# Nanobody variants against a Clostridium perfringens XkdX family protein

The target is a small XkdX family protein from Clostridium perfringens. Its modelled binding site is a mostly helical surface, where exposed hydrophobic side chains lie beside charged ones. The binder is a 120-residue nanobody, and both chains are numbered sequentially, without an antibody numbering scheme.

Target sequence: MAYELCKFQIQGGNYNKKEMEENLILFKMTNQLTSQQYLELYNMINPVVIAQPKVEESNVVVTPTETKVIEPQA

Starting nanobody: EVQLLESGGGEVQPGGSLRLSCAASGFTLSNYFMSWYRQAPGKQREWVSVIGRYGLTIYAESVKGRFTISRDNAKNTLYLQMSSLRAEDTAVYYCARFDYEDIGNYWLSWGQGTLVTVKP

Structure prediction before any mutation:
Amino acid sequence: MAYELCKFQIQGGNYNKKEMEENLILFKMTNQLTSQQYLELYNMINPVVIAQPKVEESNVVVTPTETKVIEPQA
Amino acid sequence: EVQLLESGGGEVQPGGSLRLSCAASGFTLSNYFMSWYRQAPGKQREWVSVIGRYGLTIYAESVKGRFTISRDNAKNTLYLQMSSLRAEDTAVYYCARFDYEDIGNYWLSWGQGTLVTVKP
């Protein structure tokens, strides 16, 4: 299955990132991946680092801004 | 101007073979995801196959093992080799270029189609 094969390759680190990203698009376009599977695999190769404000002893706490996730259109 | 011109359709007996061609002009075919679709009378257009820029080929389950998508970059031409044809393969076949603008925002540019008829 496309999902399991892609996930295995990504977890093993033995893949070209640009090629894998394009292959994920192709698999999503052709319904070989669900939208949820596409997003999971995309995020594994493009992890989002959420910037969090450093908590300082000088007393300012800033909560992260919520960000709406924009789904790729198919 | 971007144009896609399909050819190679015709009548064939069950079990027969045809090769469809799609001549591209106005763009370099190998820089795009290229695909074949088909539309049988009274039905929705359905995807058949796609070839990616890195050579990945994917097929609809109904044609897997019988159809082969390929391209010849020197001729700027996309092909669909069809074999073991069945009555249900009767349709107008369209070549399509995938255009990607933004995350989640893409469209297809179509050719005019070529008719394949598999006689009962």
């Amino acid at each position: 299955m496309a999902y399991e094969l892609c996930k295995f390759q990504i977890q093993g680190g033995n893949y070209n990132k640009k090629e894998m990203e394009e292959n994920l698009i192709l698999f999503k376009m052709t319904n070989q991946l669900t939208s949820q599977q596409y997003l999971e695999l995309y995020n594994m190769i493009n992890p989002v680092v959420i910037a969090q404000p450093k908590v300082e002893e000088s007393n300012v706490v800033v909560t992260p801004t919520e960000t709406k996730v924009i789904e790729p259109q198919a | 101007e971007v144009q896609l011109l399909e050819s190679g359709g015709g009548e064939v007996q069950p079990g027969g073979s045809l090769r469809l061609s799609c001549a591209a002009s106005g763009f370099t075919l190998s820089n795009y995801f290229m695909s074949w679709y088909r539309q049988a009378p009274g039905k929705q257009r359905e995807w058949v196959s796609v070839i990616g820029r890195y050579g990945l080929t994917i097929y609809a389950e109904s044609v897997k093992g019988r159809f082969t998508i390929s391209r010849d970059n020197a001729k700027n031409t996309l092909y669909l080799q069809m074999s073991s044809l069945r009555a249900e393969d009767t349709a107008v076949y369209y070549c399509a270029r995938f255009d990607y603008e933004d995350i989640g925002n893409y469209w297809l540019s179509w050719g005019q189609g070529t008719l394949v008829t598999v006689k009962p």

At the start, the binder's CDR1 residue Phe33 rests on target Glu22, Ile25 and Leu26. In CDR2, Arg53 forms a salt bridge with target Glu22 and Tyr54 lies against target Glu19 and Glu22, while Val50, Leu56 and Ile58 gather around target Leu26. Framework Trp47 meets target Thr30, and CDR3 residues Phe98 and Tyr106 cover target Met29.

All structures are predicted, and every outcome comes from comparing computed interfaces rather than from measurement. Each design is made from and judged against the best one so far, called the parent.

## Gly52→Asn and Phe98→Tyr

With Gly52→Asn in CDR2 and Phe98→Tyr in CDR3, the design is a poorer predicted binder. In the parent, Gly52 grazes target Leu26 and Phe98 lies against target Met29. The variant cannot be placed reliably, so there are no new contacts to examine. Both mutations add bulk and polarity near hydrophobic residues, and either could be responsible.

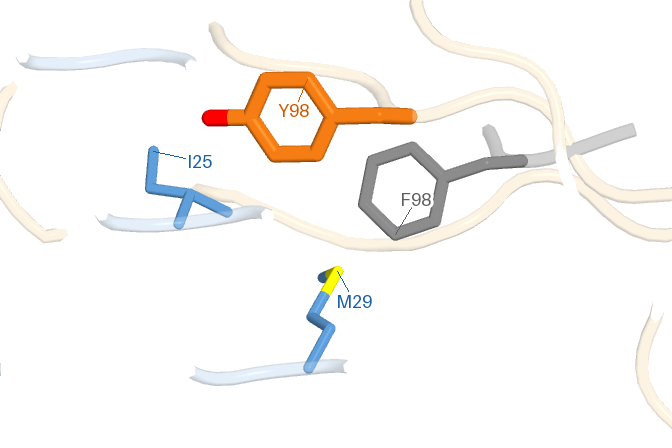
Phe98→Tyr beside target Ile25 and Met29, with the old side chain in gray, the new one in orange and target residues in blue. In every panel, a dashed line is a polar contact in that particular model; a bond that most other predictions lack is treated as absent in the text.

## Phe33→Pro and Ile103→Ala

Phe33→Pro in CDR1 and Ile103→Ala in CDR3 are predicted to strengthen binding greatly, and both carry forward. Proline keeps target Glu22 and Leu26 but gives up Ile25. Ile103 had no stable partner, whereas Ala103 makes a backbone hydrogen bond to target Tyr42.

The binder repositions: Arg53 gains packing and a backbone hydrogen bond with target Glu22, Phe98 reaches target Ile25, and Val50 leaves target Leu26. The smaller side chains may let the loops settle closer, though their contributions cannot be separated.

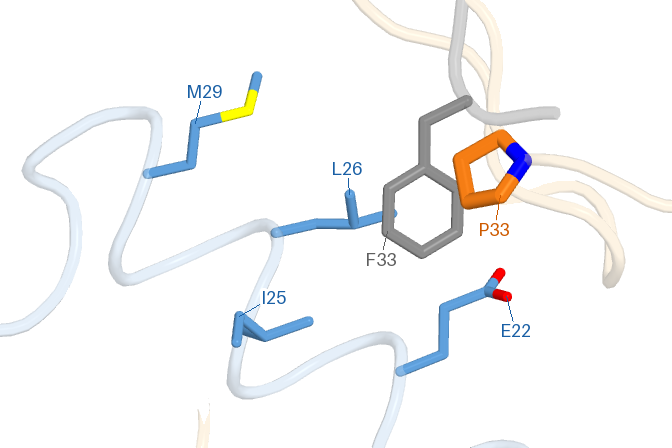
Phe33→Pro with target Glu22, Ile25, Leu26 and Met29.

## Pro33→Met and Leu56→Ile

Combining Pro33→Met with Leu56→Ile makes the design much less likely to bind, by the model. The parent's Pro33 contacts target Glu22 and Leu26, and its Leu56 spans target Asn23, Leu26 and Phe27. No dependable arrangement emerges for the variant. A long, flexible methionine could disturb the fit, as could isoleucine's branch next to the backbone.

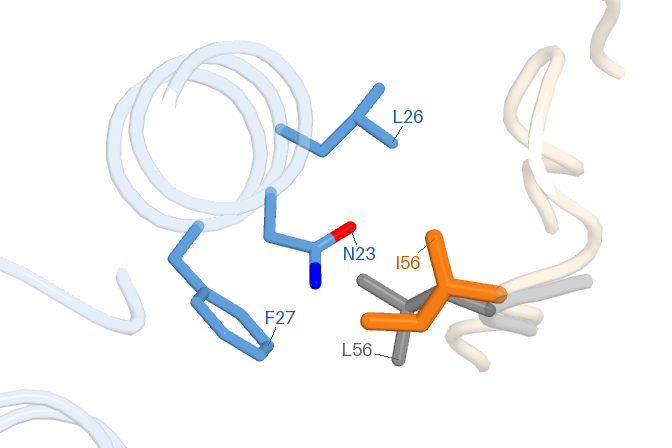
Leu56→Ile with target Asn23, Leu26 and Phe27.

## Tyr100→Arg and Gly104→Trp

The CDR3 pair Tyr100→Arg and Gly104→Trp is predicted to be neutral, so the parent stays. Arg100 retains target Ile25 but loses tyrosine's packing and hydrogen bond with target Glu22. Trp104 trades glycine's backbone hydrogen bond to target Tyr38 for broad packing, including target Lys28, Tyr38 and Leu39, and a backbone bond to target Glu71.

In the shifted pose, binder Glu101 also pairs with target Lys68, and Tyr106 engages target Val69. The wider footprint brings no net gain, perhaps because the loss at target Glu22 offsets it.

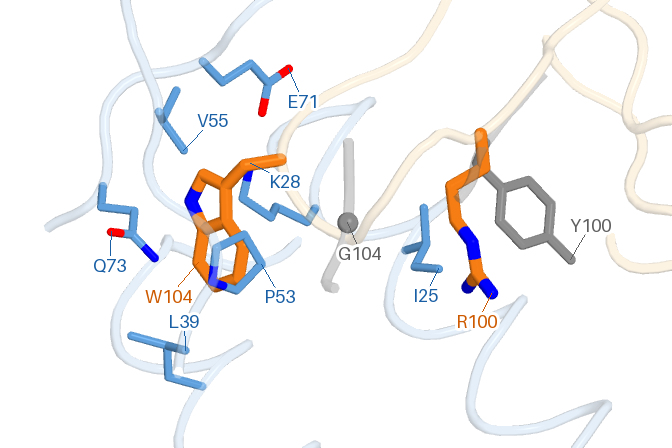
Gly104→Trp and Tyr100→Arg near target Ile25, Lys28, Leu39 and Glu71, with the old binder overlaid on the new pose.

## Ile58→Val and Tyr106→Gln

Ile58→Val in CDR2 with Tyr106→Gln in CDR3 is predicted to weaken binding. The shorter valine keeps target Phe27 and meets Gln32, but no longer reaches target Leu26 or Thr30. Gln106 loses the ring's contacts with target Ile25 and Met29, and binder Gly104 loses its bond to target Tyr38. Reduced hydrophobic coverage is a plausible cause.

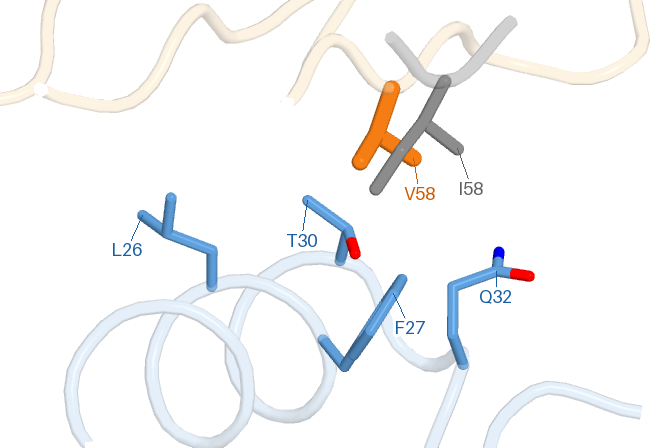
Ile58→Val with target Leu26, Phe27, Thr30 and Gln32.

## Ile58→Thr and Tyr100→His

Ile58→Thr and Tyr100→His leave the design level with the parent by the score, and neither is kept. Thr58 holds target Phe27 and hydrogen-bonds to Gln32 while releasing Leu26 and Thr30. His100 loses tyrosine's hold on target Glu22 and Ile25.

As the binder moves, Val50 regains target Leu26, Phe98 leaves target Ile25, and Gly104 switches its backbone bond from target Tyr38 to Lys28, which binder Asn105 also engages. These polar contacts may compensate for the lost packing.

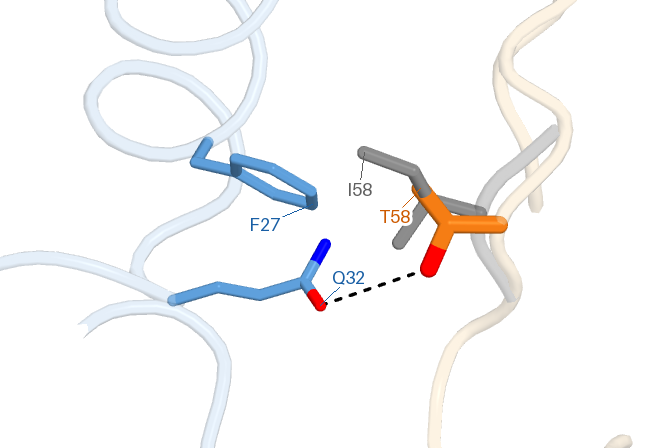
Ile58→Thr with target Phe27 and Gln32, the old binder overlaid on the new pose.

## Pro33→Phe and Ala103→Leu

Pro33→Phe with Ala103→Leu gives a much poorer predicted binder. Phenylalanine touches target Glu22 and Leu26 as proline does, while Leu103 exchanges the backbone bond to target Tyr42 for packing against Tyr38. Binder Val50 recovers target Leu26, but Arg53 loses its backbone bond to target Glu22, and Phe98 leaves target Ile25 and Leu26. Restoring bulk at these two positions appears to hold their neighbours away from the helix.

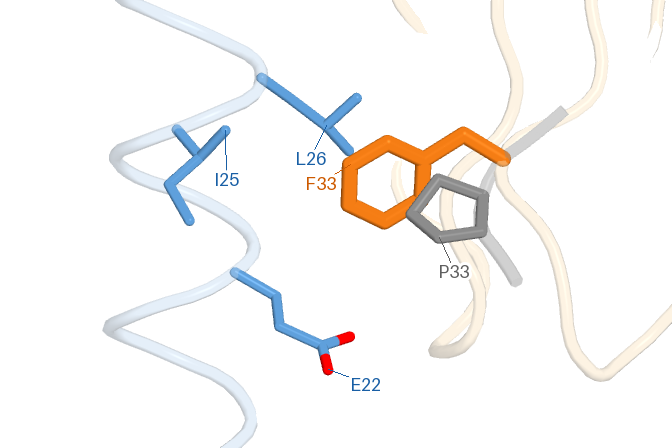
Pro33→Phe with target Glu22, Ile25 and Leu26.

## Phe98→Ile

On its own, Phe98→Ile is predicted to be beneficial, and it joins the parent. The ring at this CDR3 position contacts target Ile25, Leu26 and Met29. Isoleucine touches only Met29, and binder Val50 now reaches target Leu26. A compact aliphatic residue may allow a better overall fit even though it touches less of the target itself.

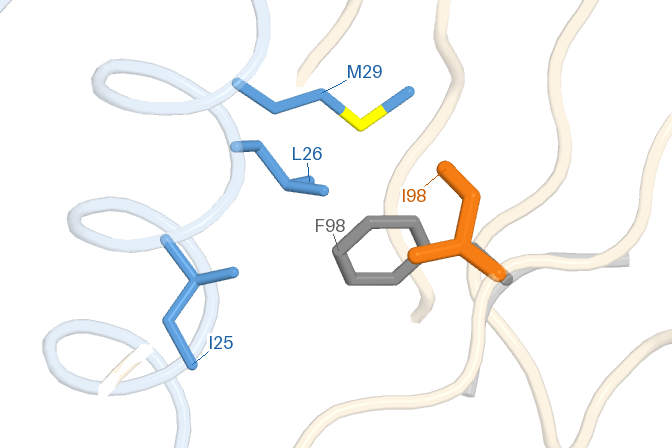
Phe98→Ile with target Ile25, Leu26 and Met29.

## Tyr54→Trp

Tyr54→Trp in CDR2 is predicted to be neutral and is not retained. Both rings lie against target Lys18, Glu19 and Glu22. The aliphatic stems of these charged residues probably accommodate either aromatic face, and the larger ring finds no additional partner.

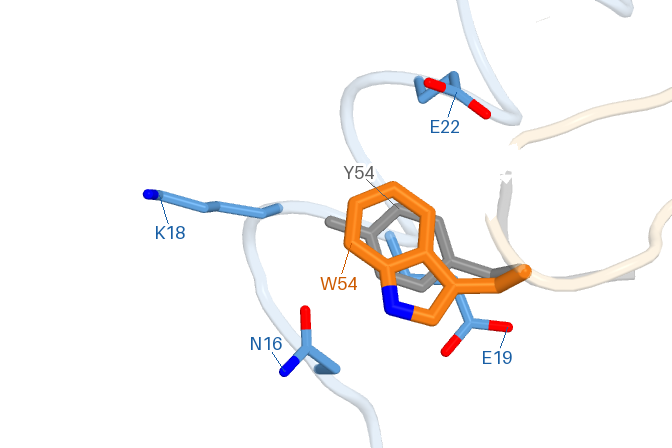
Tyr54→Trp with target Asn16, Lys18, Glu19 and Glu22, the old binder overlaid on the new pose.

## Arg53→Asn and Tyr100→Asp

The design carrying Arg53→Asn and Tyr100→Asp is inferior by the score. Asn53 keeps the backbone bond to target Glu22 but loses the salt bridge and packing. Asp100 still touches target Ile25 but no longer contacts Glu22. Both mutations thus withdraw from the same glutamate, and the added negative charge may also repel it.

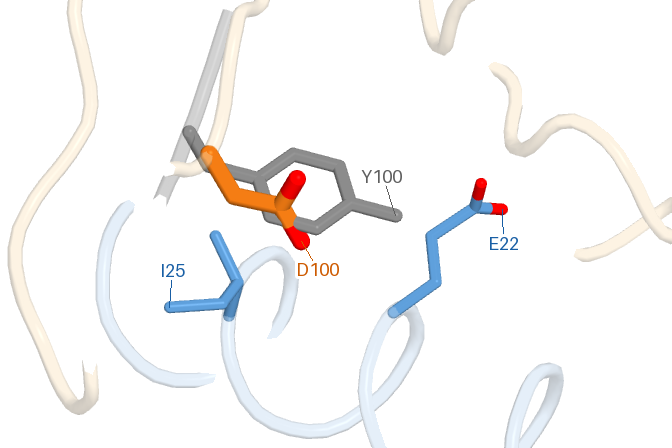
Tyr100→Asp with target Glu22 and Ile25.

## Asp102→Ser

Asp102→Ser in CDR3 leaves predicted binding essentially unchanged, and the parent stands. Aspartate only brushes target Tyr38 and Tyr42, whereas serine makes a backbone hydrogen bond to the former and rests against the latter. These added contacts seem to contribute little.

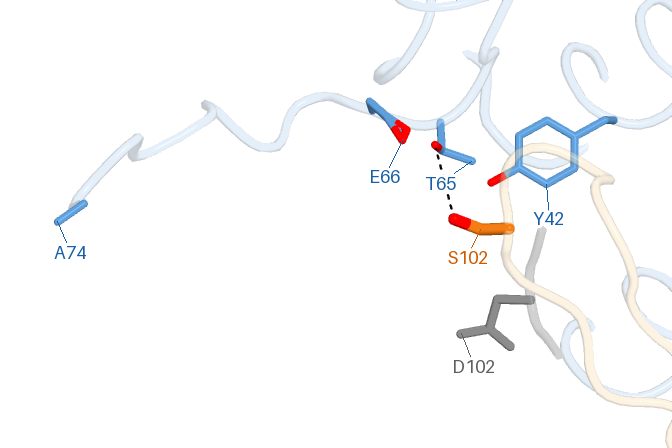
Asp102→Ser with target Tyr42, Thr65, Glu66 and Ala74.

## Ile98→Phe and Asp102→Ile

Together, Ile98→Phe and Asp102→Ile are predicted to be deleterious. Phe98 adds target Leu26 to its Met29 contact, and Ile102 settles against target Tyr42, which aspartate hardly reaches. The contacts do not explain the decline, although it agrees with the earlier preference for isoleucine at position 98.

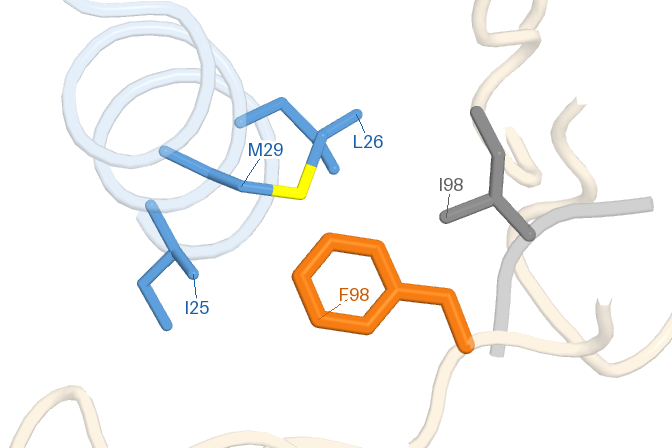
Ile98→Phe with target Ile25, Leu26 and Met29.

## Pro33→Val

The single mutation Pro33→Val makes the nanobody less likely to bind, by the model. Valine keeps target Glu22 and Leu26, but the binder shifts, separating framework Tyr37 from target Met29 and Val50 from target Leu26. Since valine is similar in size, proline's ring shape or backbone constraint probably matters beyond its compactness.

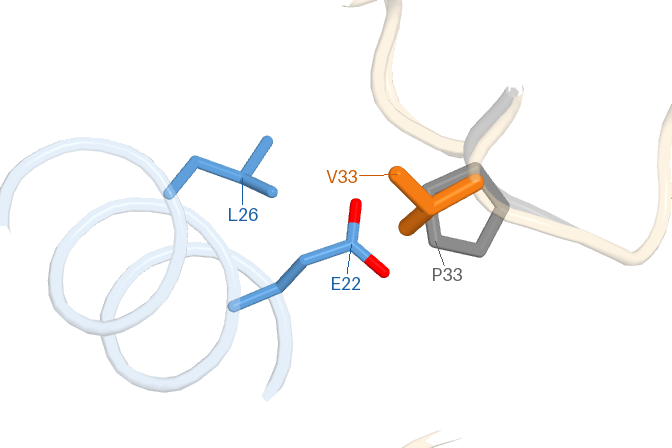
Pro33→Val with target Glu22 and Leu26, the old binder overlaid on the new pose.

## Pro33→Tyr and Asp102→Leu

Pro33→Tyr with Asp102→Leu is predicted to weaken binding sharply. Tyr33 keeps target Leu26 but trades Glu22 for Met29, and Leu102 finds no lasting partner. In the altered pose, binder Tyr100 gains target Met29 as binder Tyr37 loses it, and Arg53 loses its packing and backbone bond with target Glu22. As with phenylalanine, an aromatic ring at position 33 may displace CDR2.

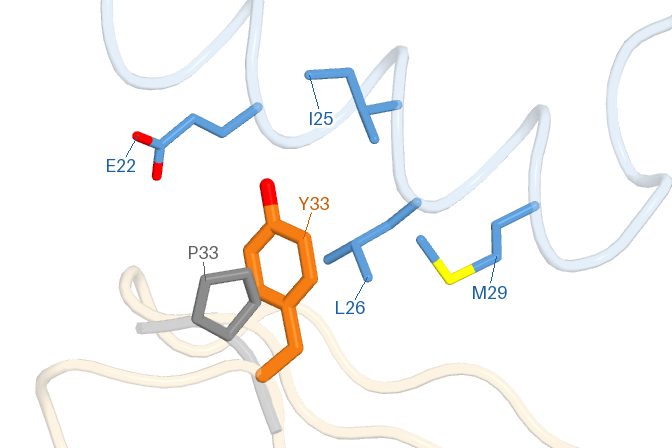
Pro33→Tyr with target Glu22, Ile25, Leu26 and Met29.

## Arg53→Thr

Arg53→Thr gives a comparable predicted binder and is not carried forward. Threonine preserves the packing and backbone bond with target Glu22 and replaces the salt bridge with a hydrogen bond. A positive charge therefore appears dispensable here when a neutral side chain can engage the carboxylate.

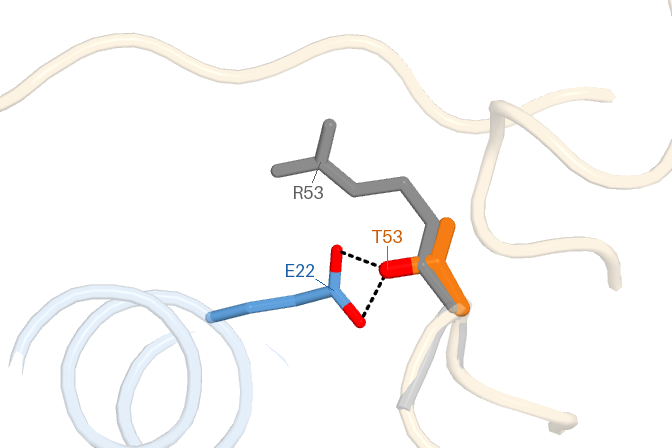
Arg53→Thr with target Glu22.

## Arg53→Gln and Gly104→Asp

With Arg53→Gln and Gly104→Asp, the design is superior by the score and becomes the parent. Like threonine, Gln53 substitutes a hydrogen bond for the salt bridge to target Glu22 and keeps the other contacts. Asp104 forms a salt bridge with target Lys28, where glycine offered a backbone bond.

The binder adjusts so that Ala103 meets target Ile25 and Lys28, and Ile58 trades target Thr30 for Gln32. Binder Tyr37 and Val50 lose target Met29 and Leu26, respectively. The new charge pair is a plausible source of the gain, but neither mutation is tested alone.

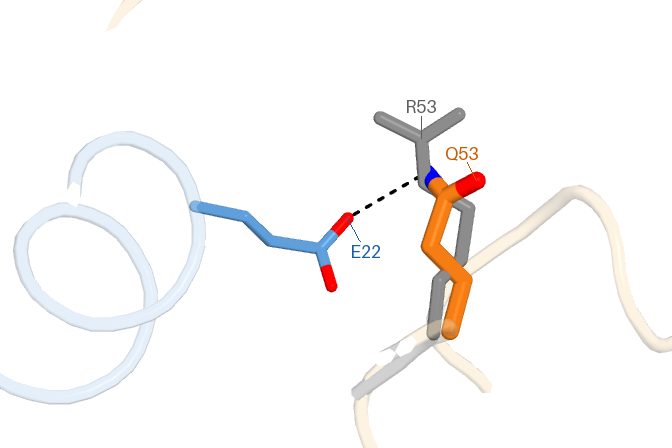
Arg53→Gln with target Glu22, the old binder overlaid on the new pose.

## Tyr54→Leu and Leu56→His

The CDR2 mutations Tyr54→Leu and Leu56→His are predicted to be strongly deleterious. Leu54 retains target Glu19 but loses Lys18 and Glu22. His56 merely skims target Asn23 and abandons Leu26 and Phe27. The pose changes, with Val50 recovering target Leu26 and Ile58 losing target Gln32. Removing an aromatic face while placing a polar ring beside a hydrophobic patch probably undoes much of this loop's packing.

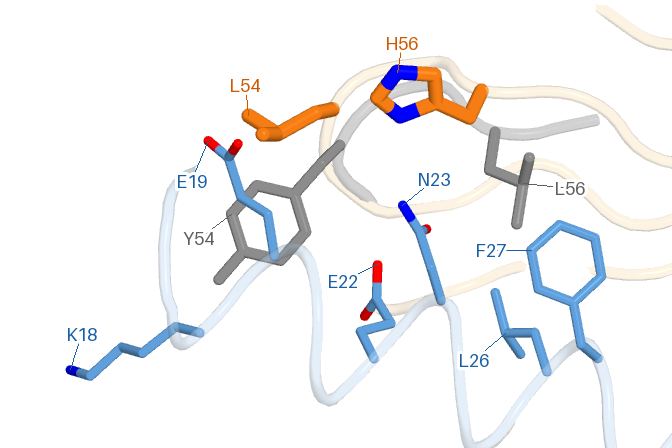
Tyr54→Leu and Leu56→His with target Lys18, Glu19, Glu22, Asn23, Leu26 and Phe27.

## Tyr100→Arg and Ser109→Gly

Tyr100→Arg and Ser109→Gly, both in CDR3, yield a poorer predicted binder. Arg100 keeps target Glu22 and Ile25 and replaces tyrosine's hydrogen bond to Glu22 with a salt bridge, but loses target Met29 as the pose moves. Position 109 has no consistent target contact before or after. Lost ring packing or a more flexible loop could outweigh the new charge pair.

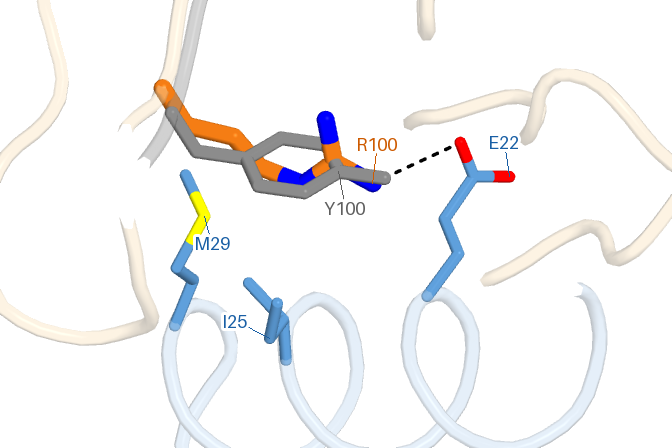
Tyr100→Arg with target Glu22, Ile25 and Met29.

## Phe33→Pro, Arg53→Gln, Phe98→Ile, Ile103→Ala and Gly104→Asp

The best design carries these five mutations. It is a much better predicted binder than the starting nanobody, and its interface is modelled with confidence.

Final sequence: EVQLLESGGGEVQPGGSLRLSCAASGFTLSNYPMSWYRQAPGKQREWVSVIGQYGLTIYAESVKGRFTISRDNAKNTLYLQMSSLRAEDTAVYYCARIDYEDADNYWLSWGQGTLVTVKP

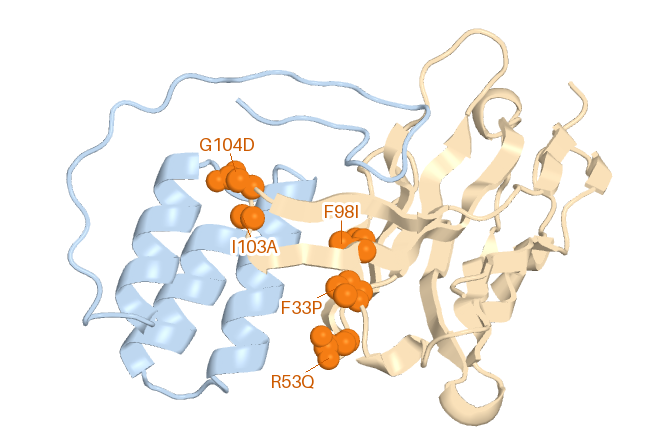
The whole final complex, with the target in pale blue, the binder in pale orange and side chains that differ from the start as orange spheres.

## What the target wants from a binder

The predictions favor hydrophobic coverage of target Ile25, Leu26, Phe27 and Met29. Binder Pro33, Leu56, Ile58 and Ile98 provide compact nonpolar packing, supported by Tyr100 and Tyr106 on target Met29 and Trp47 on target Thr30. Single mutations support proline over valine at position 33 and isoleucine over phenylalanine at 98. The case for a small residue at 103 rests on paired changes.

Around this patch, the predictions favor a hydrogen-bond donor at binder position 53 that reaches target Glu22, an aromatic ring at 54 and, in combination with Gln53, an aspartate at 104 facing target Lys28.

They argue against bulky residues at binder position 33. With less certainty, because the mutations come in pairs, they also argue against replacing Leu56 or Tyr106 or placing an acid at 100. Extra contacts from positions 102 or 104 do not reliably improve predicted binding, so a mutation is best judged by how the whole binder fits against the helical face.